Editing an antibody Fv against TorD

The target is the chaperone protein TorD from Ferrimonas balearica.

Target sequence: MDEQEIREEVALAERRATLYWWFASMLCRELDSDQLNTLCSESGRVLLDALAEEPSLAPGCQKLRRALAGVQVLATPQLELAADYATAFLGDHLGSAPPYASVYVEPGGMMFQHPHQQMVQWLQQWQLAVSFDGNEPADHFAIMLDLMGNLVLKGVDSPEAQSAQSALLAEMLPPMRRWVTQCQRQPGFYAALAELLLAFVSLDQTLIEGEFSLAQ

Starting Fv, numbered sequentially along each chain: VH: QVQLVQSGAEVKKPGSSVKVSCKASGYTFTDYDIHWVRQAPGQGLEWMGVISAYSGRTYYNQRFKGRVTITADESTSTAYMELSSLRSEDTAVYYCARDRYYGPHFDYWGQGTLVTVSS VL: DIVMTQTPLSLSVTPGQPASISCRSSQSLLYRDGKTYLHWYLQKPGQSPQLLIYKVSNRFSGVPDRFSGSGSGTDFTLKISRVEAEDVGVYYCMQATHYPFTFGQGTKLEIK

Backbone model:
């Protein structure tokens, strides 16, 4: 309740939001050369080391490091990642893993279903701009992660935004588990990224539920 | 190695219900949807509904007006279709079919279950 | 419901000759994701249906290349370049763009 506790709460929320936005940026499109260089640099190493301090995140961090090392020995690493992104997420074949919640929870796996409609309502409720044209589904996992980062920051001052975090996680995690399983059919960087993402979101859900229980 | 094995033929009286089972093997049950399709003697195919084995969500052909219920049991890798208030017009072979999510098309079908409704 | 109309309803073909089956939908089968969920199945005598072609033109695994699908919007065609004895049965088109999913009436193919 004192000023130090408020600062610590704000700092935690900022770190959580930063991670949600980092994952969103890694998933919303293929990595460009600058992002790849940053991830392979000292600053990328420090980030993955910090994430790996959490035991539940360490396996995913290790797989991501191995995938990065494997890509760096190729002639054109960024182009290989761009091709892998397209094959994994944009393909129209049995092994593809489109990163949209509707695909994994709606019968038939078609886009623009109930999870998309729910996301449109939440984006409107929280007055967030849709960065896609009218044809892009709002239930893309990158958009859901971006909304979560916004709700994390707003939750410092808003009990409504705190409750919305739990609601969004409940909508995001079931389809994400199935999506991550599907990603493993095409091993590589994006499969490792998806596994690490699921571990992070699952850990965050557990911590949020524990803090709610203790605070009440 | 993918198999969908259905329960045996049934003879039912009008007004009763039937529950047909579809046991899946050779794949991860929750990775696919299960559809139900029927075929009256000498007739074409009629889609009845679908269940996501993962989420439990269902969609039904409204032609059946709430008479059909589709369920799934992950622990036994088995889907069920129950049709109530049976009529003689419900005499048909009932098929389950697996659908790979991301564009519904039925890649594997059960052997079919004949349900005969007669007084 | 989307009505799927197949022509012809019956087809008798000399082995080695081509066959063509038309399927027309009462509404466009183009979904807002830019894909068309029109599929073809073969039901051989005494058997369950089997998938031949999915999403208009994609042959399912193990389907011979003498089978091809084409079309768009409301008008679709299945072609068999050289009919063989094993091709006998009833061919169905199905749309999965709109709930409820619906089938054509079927086209019975026989060897002459």
């Amino acid at each position: 309740m004192d000023e130090q506790e408020i600062r610590e709460e704000v700092a935690l929320a900022e770190r959580r939001a930063t991670l949600y936005w980092w994952f969103a940026s890694m998933l919303c499109r293929e990595l460009d050369s600058d992002q790849l260089n940053t991830l392979c640099s000292e600053s990328g190493r420090v980030l993955l080391d910090a994430l790996a301090e959490e035991p539940s995140l360490a396996p995913g961090c290790q797989k991501l490091r191995r995938a990065l090392a494997g890509v760096q020995v190729l002639a054109t690493p960024q182009l290989e990642l761009a091709a892998d992104y397209a094959t994994a997420f944009l393909g129209d074949h049995l092994g593809s893993a489109p990163p949209y919640a509707s695909v994994y929870v709606e019968p038939g796996g078609m886009m623009f279903q109930h999870p998309h409609q729910q996301m449109v309502q939440w984006l409107q409720q929280w007055q967030l701009a849709v960065s896609f044209d009218g044809n892009e589904p709002a239930d893309h996992f990158a958009i859901m992660l971006d909304l979560m980062g916004n709700l994390v920051l707003k939750g410092v001052d808003s009990p409504e935004a705190q409750s919305a975090q739990s609601a969004l996680l409940a909508e995001m995690l079931p389809p994400m588990r199935r999506w991550v399983t599907q990603c493993q059919r095409q091993p590589g960087f994006y499969a490792a990224l998806a596994e690490l993402l699921l571990a992070f979101v699952s850990l965050d859900q557990t911590l949020i539920e524990g803090e709610f229980s203790l605070a009440q | 190695q993918v198999q969908l094995v259905q329960s045996g033929a049934e003879v039912k009286k009008p007004g009763s219900s039937v529950k047909v089972s579809c046991k899946a093997s050779g794949y991860t049950f929750t990775d696919y949807d299960i559809h139900w399709v029927r075929q009256a003697p000498g007739q074409g195919l009629e889609w009845m509904g679908v269940i996501s084995a993962y989420s439990g969500r269902t969609y039904y052909n409204q032609r059946f007006k709430g008479r059909v219920t589709i369920t799934a049991d992950e622990s036994t890798s088995t889907a069920y279709m129950e049709l109530s208030s049976l009529r003689s017009e419900d005499t048909a072979v009932y098929y389950c079919a697996r659908d790979r999510y991301y564009g519904p098309h039925f890649d594997y079908w059960g052997q079919g279950t004949l349900v005969t409704v007669s007084s | 419901d989307i009505v799927m109309t197949q022509t012809p309803l019956s087809l008798s073909v000399t082995p080695g000759q081509p066959a063509s089956i038309s399927c027309r939908s009462s509404q466009s089968l183009l979904y807002r994701d830019g894909k068309t969920y029109l599929h073809w199945y073969l039901q051989k005598p005494g058997q369950s249906p089997q998938l031949l072609i999915y999403k208009v033109s994609n042959r399912f695994s193990g389907v011979p290349d003498r089978f091809s699908g084409s079309g768009s919007g409301t008008d679709f065609t299945l072609k068999i370049s050289r009919v063989e004895a094993e091709d006998v049965g009833v061919y169905y088109c199905m749309q999965a763009t709109h709930y409820p999913f619906t089938f054509g009436q079927g086209t019975k193919l026989e060897i002459k």

All structures and binding effects here are computed predictions, not laboratory measurements.

Round 1 makes the edit VH R100->M. Predicted binding strength seems level with that of the starting design, and equally poor. This CDR-H3 edit trades a positive charge for a flexible, nonpolar side chain, but neither version settles into a reliable position on TorD, so there are no contacts to compare. The starting design remains the current lead.

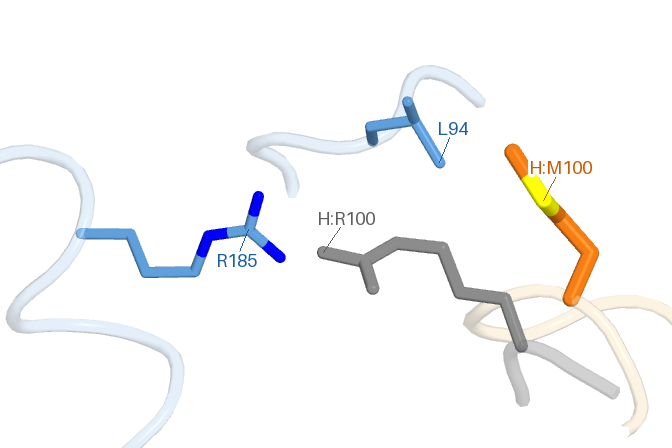
VH R100->M is shown with target L94 and R185, with the old side chain in gray, the new one in orange and target residues in blue. Throughout, dashed lines are the polar contacts of just the one model drawn; some don't hold up in repeat predictions, and the text doesn't count them.

Round 2 pairs VH Y101->G in CDR-H3 with VL D33->Y in CDR-L1. The binder bearing both is predicted to engage the target as weakly as the current lead does. One loop loses an aromatic ring and the other gains one, yet there is still no clear binding mode. Neither edit is kept.

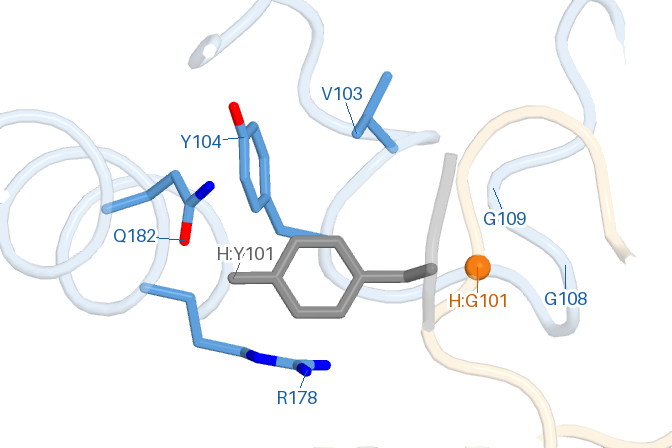
VH Y101->G is shown with target V103, Y104, G108, G109, R178 and Q182.

Round 3 tries VH Y101->E. In simulations of the complex, this variant is predicted to bind more favorably than the current lead. The Fv now takes up a defined position, although the glutamate itself only grazes target G108. So faint a contact hardly explains the gain, and removing the bulky ring may matter more than adding the acid. If so, the VL edit in round 2 may have masked a similar benefit from glycine. This variant becomes the current lead.

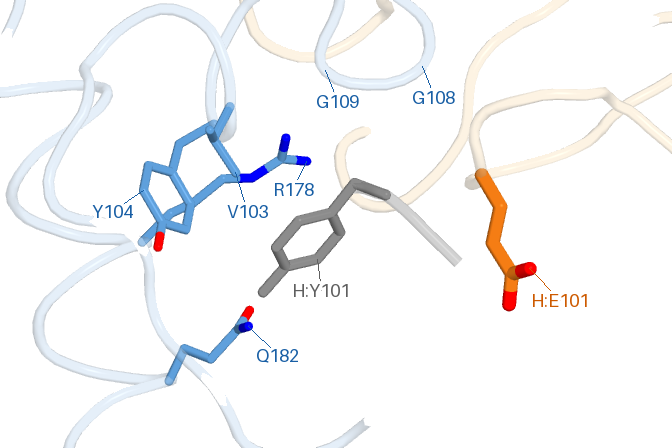
VH Y101->E is shown with target V103, Y104, G108, G109, R178 and Q182.

Round 4 combines VH D33->W in CDR-H1 with VH Y54->W and Y59->M in CDR-H2. With these in place, the binder is predicted to underperform the current lead. Beforehand, VH D33 rests against target P107 and hydrogen-bonds to the backbone of target G108. VH Y54 lies against target V105, P174 and R178 and bonds to that proline's backbone, while VH Y59 touches target P107 and Q113 and hydrogen-bonds to target E106 and Q113. Afterwards, the Fv cannot be placed reliably. Lost hydrogen bonds and crowding by the tryptophans are both plausible causes, but no single edit can be blamed. All three are dropped.

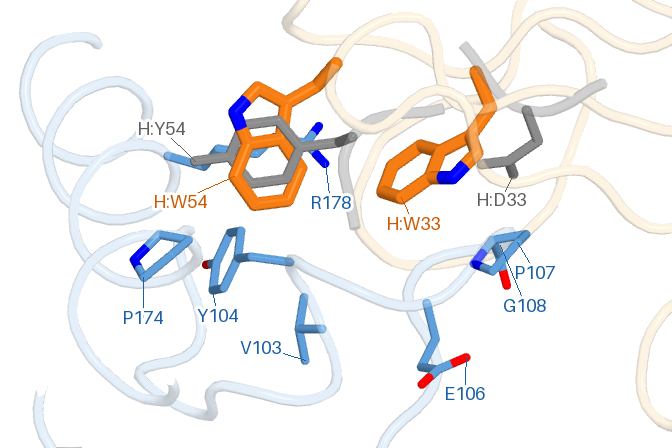
VH Y54->W and D33->W are shown with target V103, Y104, E106, P107, G108, P174 and R178.

Round 5 makes VH V50->W in CDR-H2 and VH E101->G. Predicted affinity is compromised. In the current lead, VH V50 sits against target P107 and VH E101 brushes target G108, whereas the variant has no dependable binding mode. A tryptophan may be too large for the space beside the proline, though this round does not separate the edits. The current lead stands.

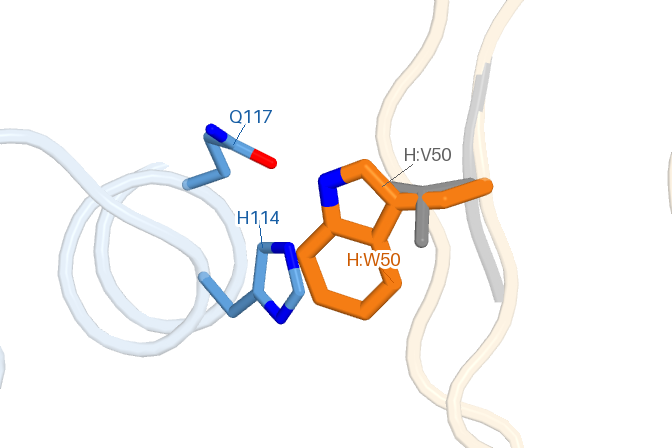
VH V50->W is shown with target H114 and Q117, with the old binder laid onto the new pose.

Round 6 makes VH V50->I, A53->P and E101->G. Computed binding strength seems higher than for the current lead. Isoleucine keeps the contact with target P107, while VH P53, like the alanine before it, and VH G101 make no lasting contact. The Fv shifts, so that the backbone of VH D31 hydrogen-bonds to target R178 and VH Y102 meets target P98 and V103. In exchange, VH D33, S55 and R57 give up packing against target P107, V105 and E106, respectively.

Because glycine appears in both rounds 5 and 6, the difference lies at VH positions 50 and 53. Isoleucine may fit where tryptophan cannot, and proline may stiffen CDR-H2. All three edits are carried forward.

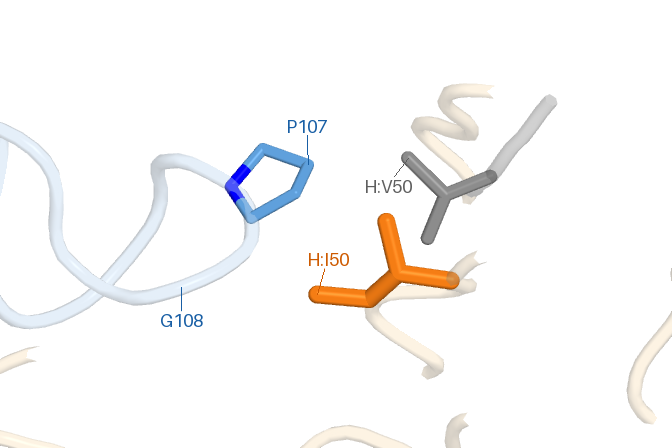
VH V50->I is shown with target P107 and G108.

Round 7 makes VL T97->L and H98->Q in CDR-L3. This binder is expected to engage the target far less tightly than the current lead does. VL T97 only skims target M110 and VL H98 has no stable contact, yet the edited Fv loses its defined placement. The contacts do not explain so large a drop; these residues may support the loop's shape. Both edits are discarded.

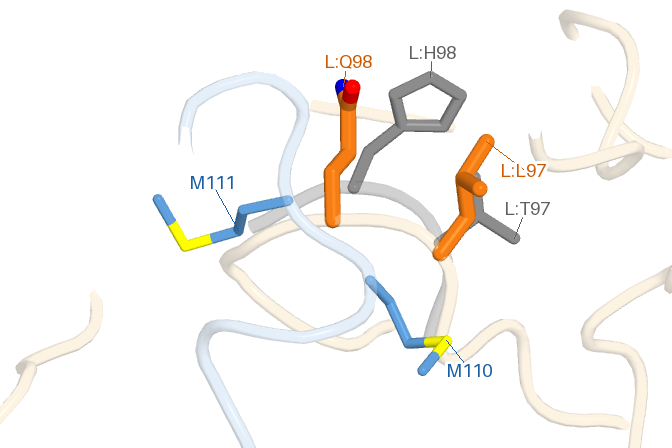
VL T97->L and H98->Q are shown with target M110 and M111, with the old binder laid onto the new pose.

Round 8 tries VH Y102->S in CDR-H3. In the modelled complex, this variant probably binds less favorably than the current lead. The tyrosine lies across target P98, V103, Y104 and Q182 and hydrogen-bonds to that glutamine, whereas serine just reaches target G108. Serine keeps a hydroxyl group but appears too short to cover this largely nonpolar patch. The tyrosine stays.

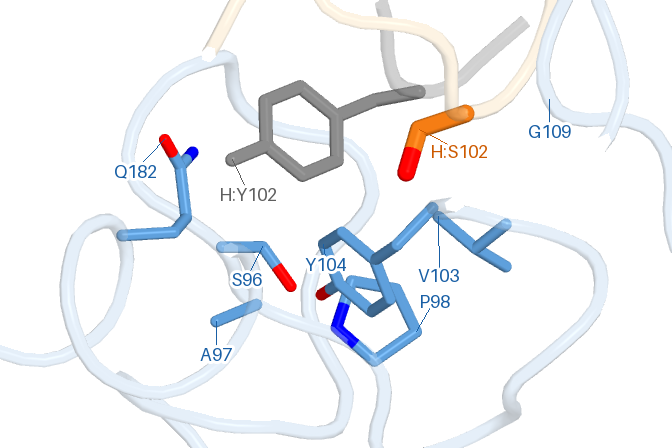
VH Y102->S is shown with target S96, A97, P98, V103, Y104, G109 and Q182.

Round 9 tries VH R100->E. With it in place, the binder is predicted to underperform the current lead by a wide margin. The arginine leans on target L94 but sits near the like charge of target R185, so reversing the charge might look helpful. Instead, the Fv no longer docks in any convincing way. Glutamate may offer the leucine too little nonpolar surface, whatever it gains in charge. The edit is dropped.

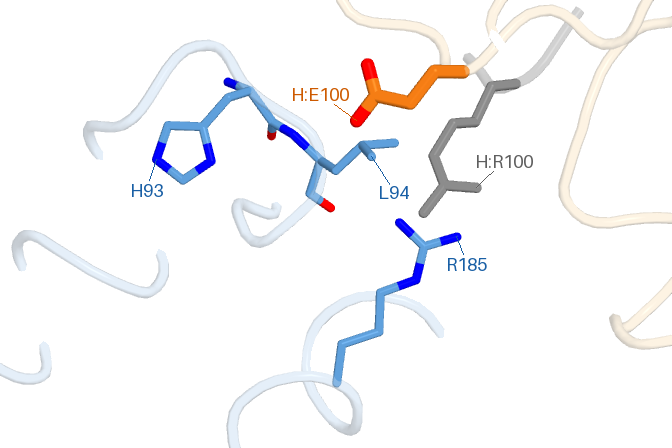
VH R100->E is shown with target H93, L94 and R185.

Round 10 pairs VH T30->D in CDR-H1 with VH S52->T in CDR-H2. Predicted affinity is severely compromised. Before the edits, VH T30 lightly touches target R178 and VH S52 fits against target P107; after them, the binding mode is uncertain. Threonine's extra methyl group may crowd the proline, but this pair alone cannot show which edit is responsible. Neither is kept.

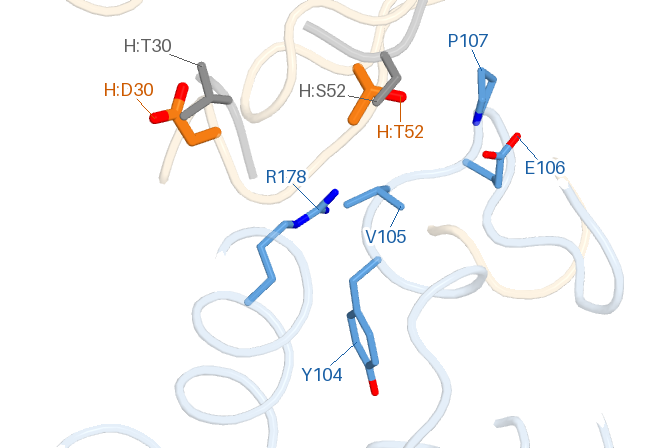
VH S52->T and T30->D are shown with target Y104, V105, E106, P107 and R178.

Round 11 makes VH R100->Y and Y102->R. Modelled binding strength seems higher than for the current lead. VH Y100 touches target L94 more lightly than arginine did, but no longer puts a positive charge near target R185. VH R102 keeps the contact with target V103 and, in place of the tyrosine's other contacts, reaches target D92 and hydrogen-bonds to the backbone of target S96. The swap plausibly moves the charge from a basic neighborhood toward an acidic one. The edits share the credit and both enter the current lead.

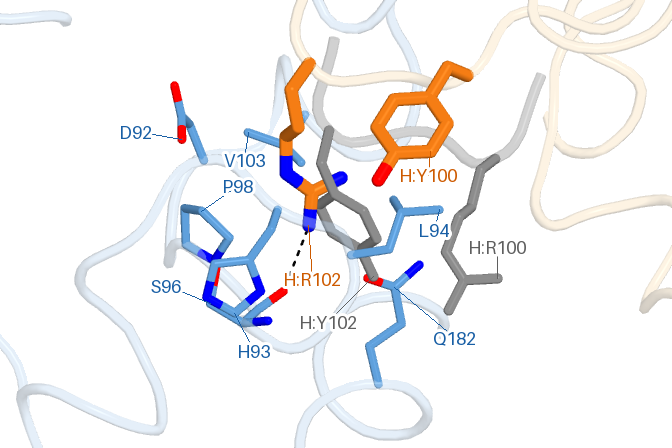
VH Y102->R and R100->Y are shown with target D92, H93, L94, S96, P98, V103 and Q182.

Round 12 makes VH S55->I and R57->H in CDR-H2. The binder bearing them is predicted to engage the target far less tightly than the current lead does. VH S55 hydrogen-bonds to the backbone of target V105, and VH R57 forms a salt bridge with target E106 while lying against target P107 and H114. The variant finds no reliable position. Isoleucine has no hydroxyl, and histidine is shorter than arginine and mostly neutral, so either could remove a polar anchor. Both are rejected.

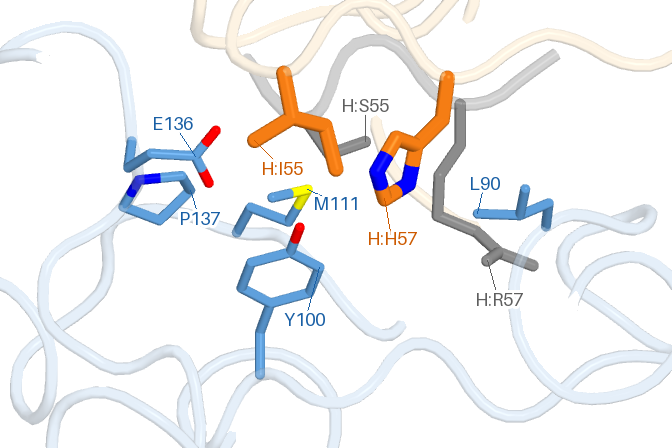
VH R57->H and S55->I are shown with target residues L90, Y100, M111, E136 and P137, with the old binder laid onto the new pose.

Round 13 pairs VH T30->D with VH T58->R in CDR-H2. In simulations, this variant is predicted to bind more favorably than the current lead. VH position 30 loses a backbone hydrogen bond to target R178 and now only grazes it, but neighboring VH D31 gains a salt bridge to that arginine. VH position 58 makes no lasting contact before or after. A more acidic CDR-H1 may suit the arginine, although neither edit is isolated. The result also points toward VH S52->T as the likelier problem in round 10. Both new edits are kept.

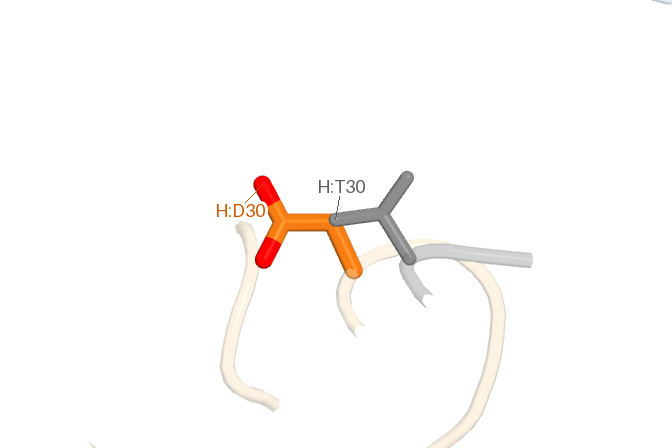
VH T30->D is shown with no target residue close enough to be drawn.

Round 14 tries VH R102->Q. With this edit, the binder is predicted to underperform the current lead. In that lead, the arginine hydrogen-bonds to target Q182 and the backbones of target H93 and S96, and lies against target P98 and V103. Glutamine keeps only the bond to target S96. VL K35 and K55 also lose their salt bridges to target D92. VL Y54 gains contact with target L94, VL K55 bonds to the backbone of target D92 and VL N58 bonds to target H93, but these apparently do not compensate. As in round 8, a smaller side chain seems unable to span the site. The arginine stays.

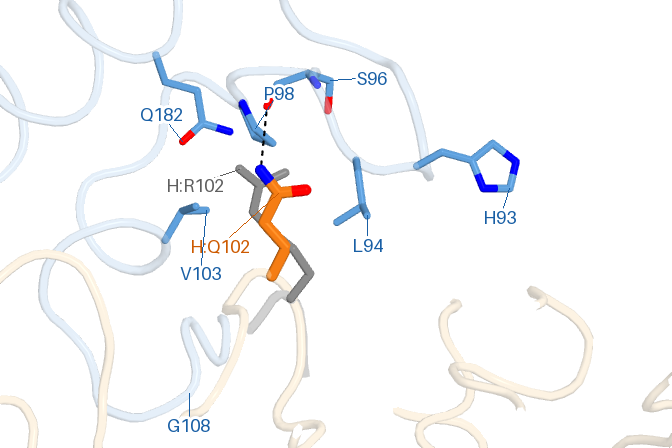
VH R102->Q is shown with target H93, L94, S96, P98, V103, G108 and Q182.

The best design overall comes from round 13. It carries VH T30->D, V50->I, A53->P, T58->R, R100->Y, Y101->G and Y102->R, with VL unchanged. It is predicted to bind far better than the start, with moderate confidence in the modelled interface.

Final Fv: VH: QVQLVQSGAEVKKPGSSVKVSCKASGYTFDDYDIHWVRQAPGQGLEWMGIISPYSGRRYYNQRFKGRVTITADESTSTAYMELSSLRSEDTAVYYCARDYGRGPHFDYWGQGTLVTVSS VL: DIVMTQTPLSLSVTPGQPASISCRSSQSLLYRDGKTYLHWYLQKPGQSPQLLIYKVSNRFSGVPDRFSGSGSGTDFTLKISRVEAEDVGVYYCMQATHYPFTFGQGTKLEIK

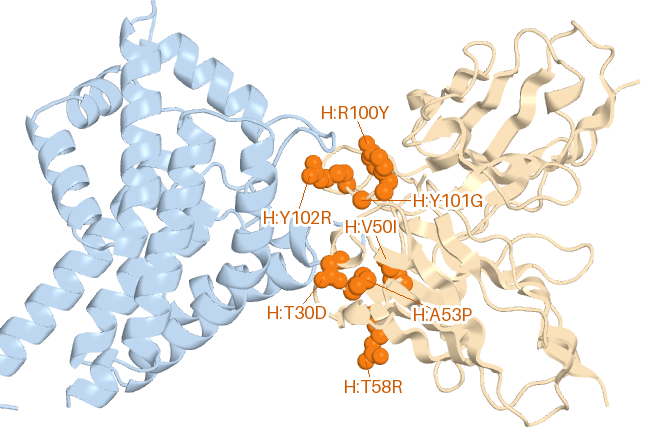
The whole final complex is shown with the target in pale blue, the binder in pale orange and the side chains that differ from the start as orange spheres.

The predictions favor a binder that closely surrounds the target stretch from V105 to G108. Target P107 is best met by a medium aliphatic side chain at VH 50 and a small serine at VH 52. Around them, VH Y54 and Y59 supply rings that also hydrogen-bond, VH S55 and D33 bond to the target backbone, and VH R57 pairs with target E106. VH G103 and P104 sit against target G108, while VL Y31, R32 and Y37 cover target M110 to Q113.

The models also favor matched charges at the edges, with acidic VH D31 facing target R178 and basic VL K35 and K55 facing target D92. In CDR-H3, the preferred combination is an uncharged aromatic at VH 100 against target L94, glycine at VH 101 and a long, hydrogen-bonding arginine at VH 102. The predictions argue against an acid at VH 100 or a shorter side chain at VH 102. On the evidence of grouped edits, they also discourage adding bulk around target P107, replacing the polar anchors of CDR-H2 and altering VL T97 and H98 together.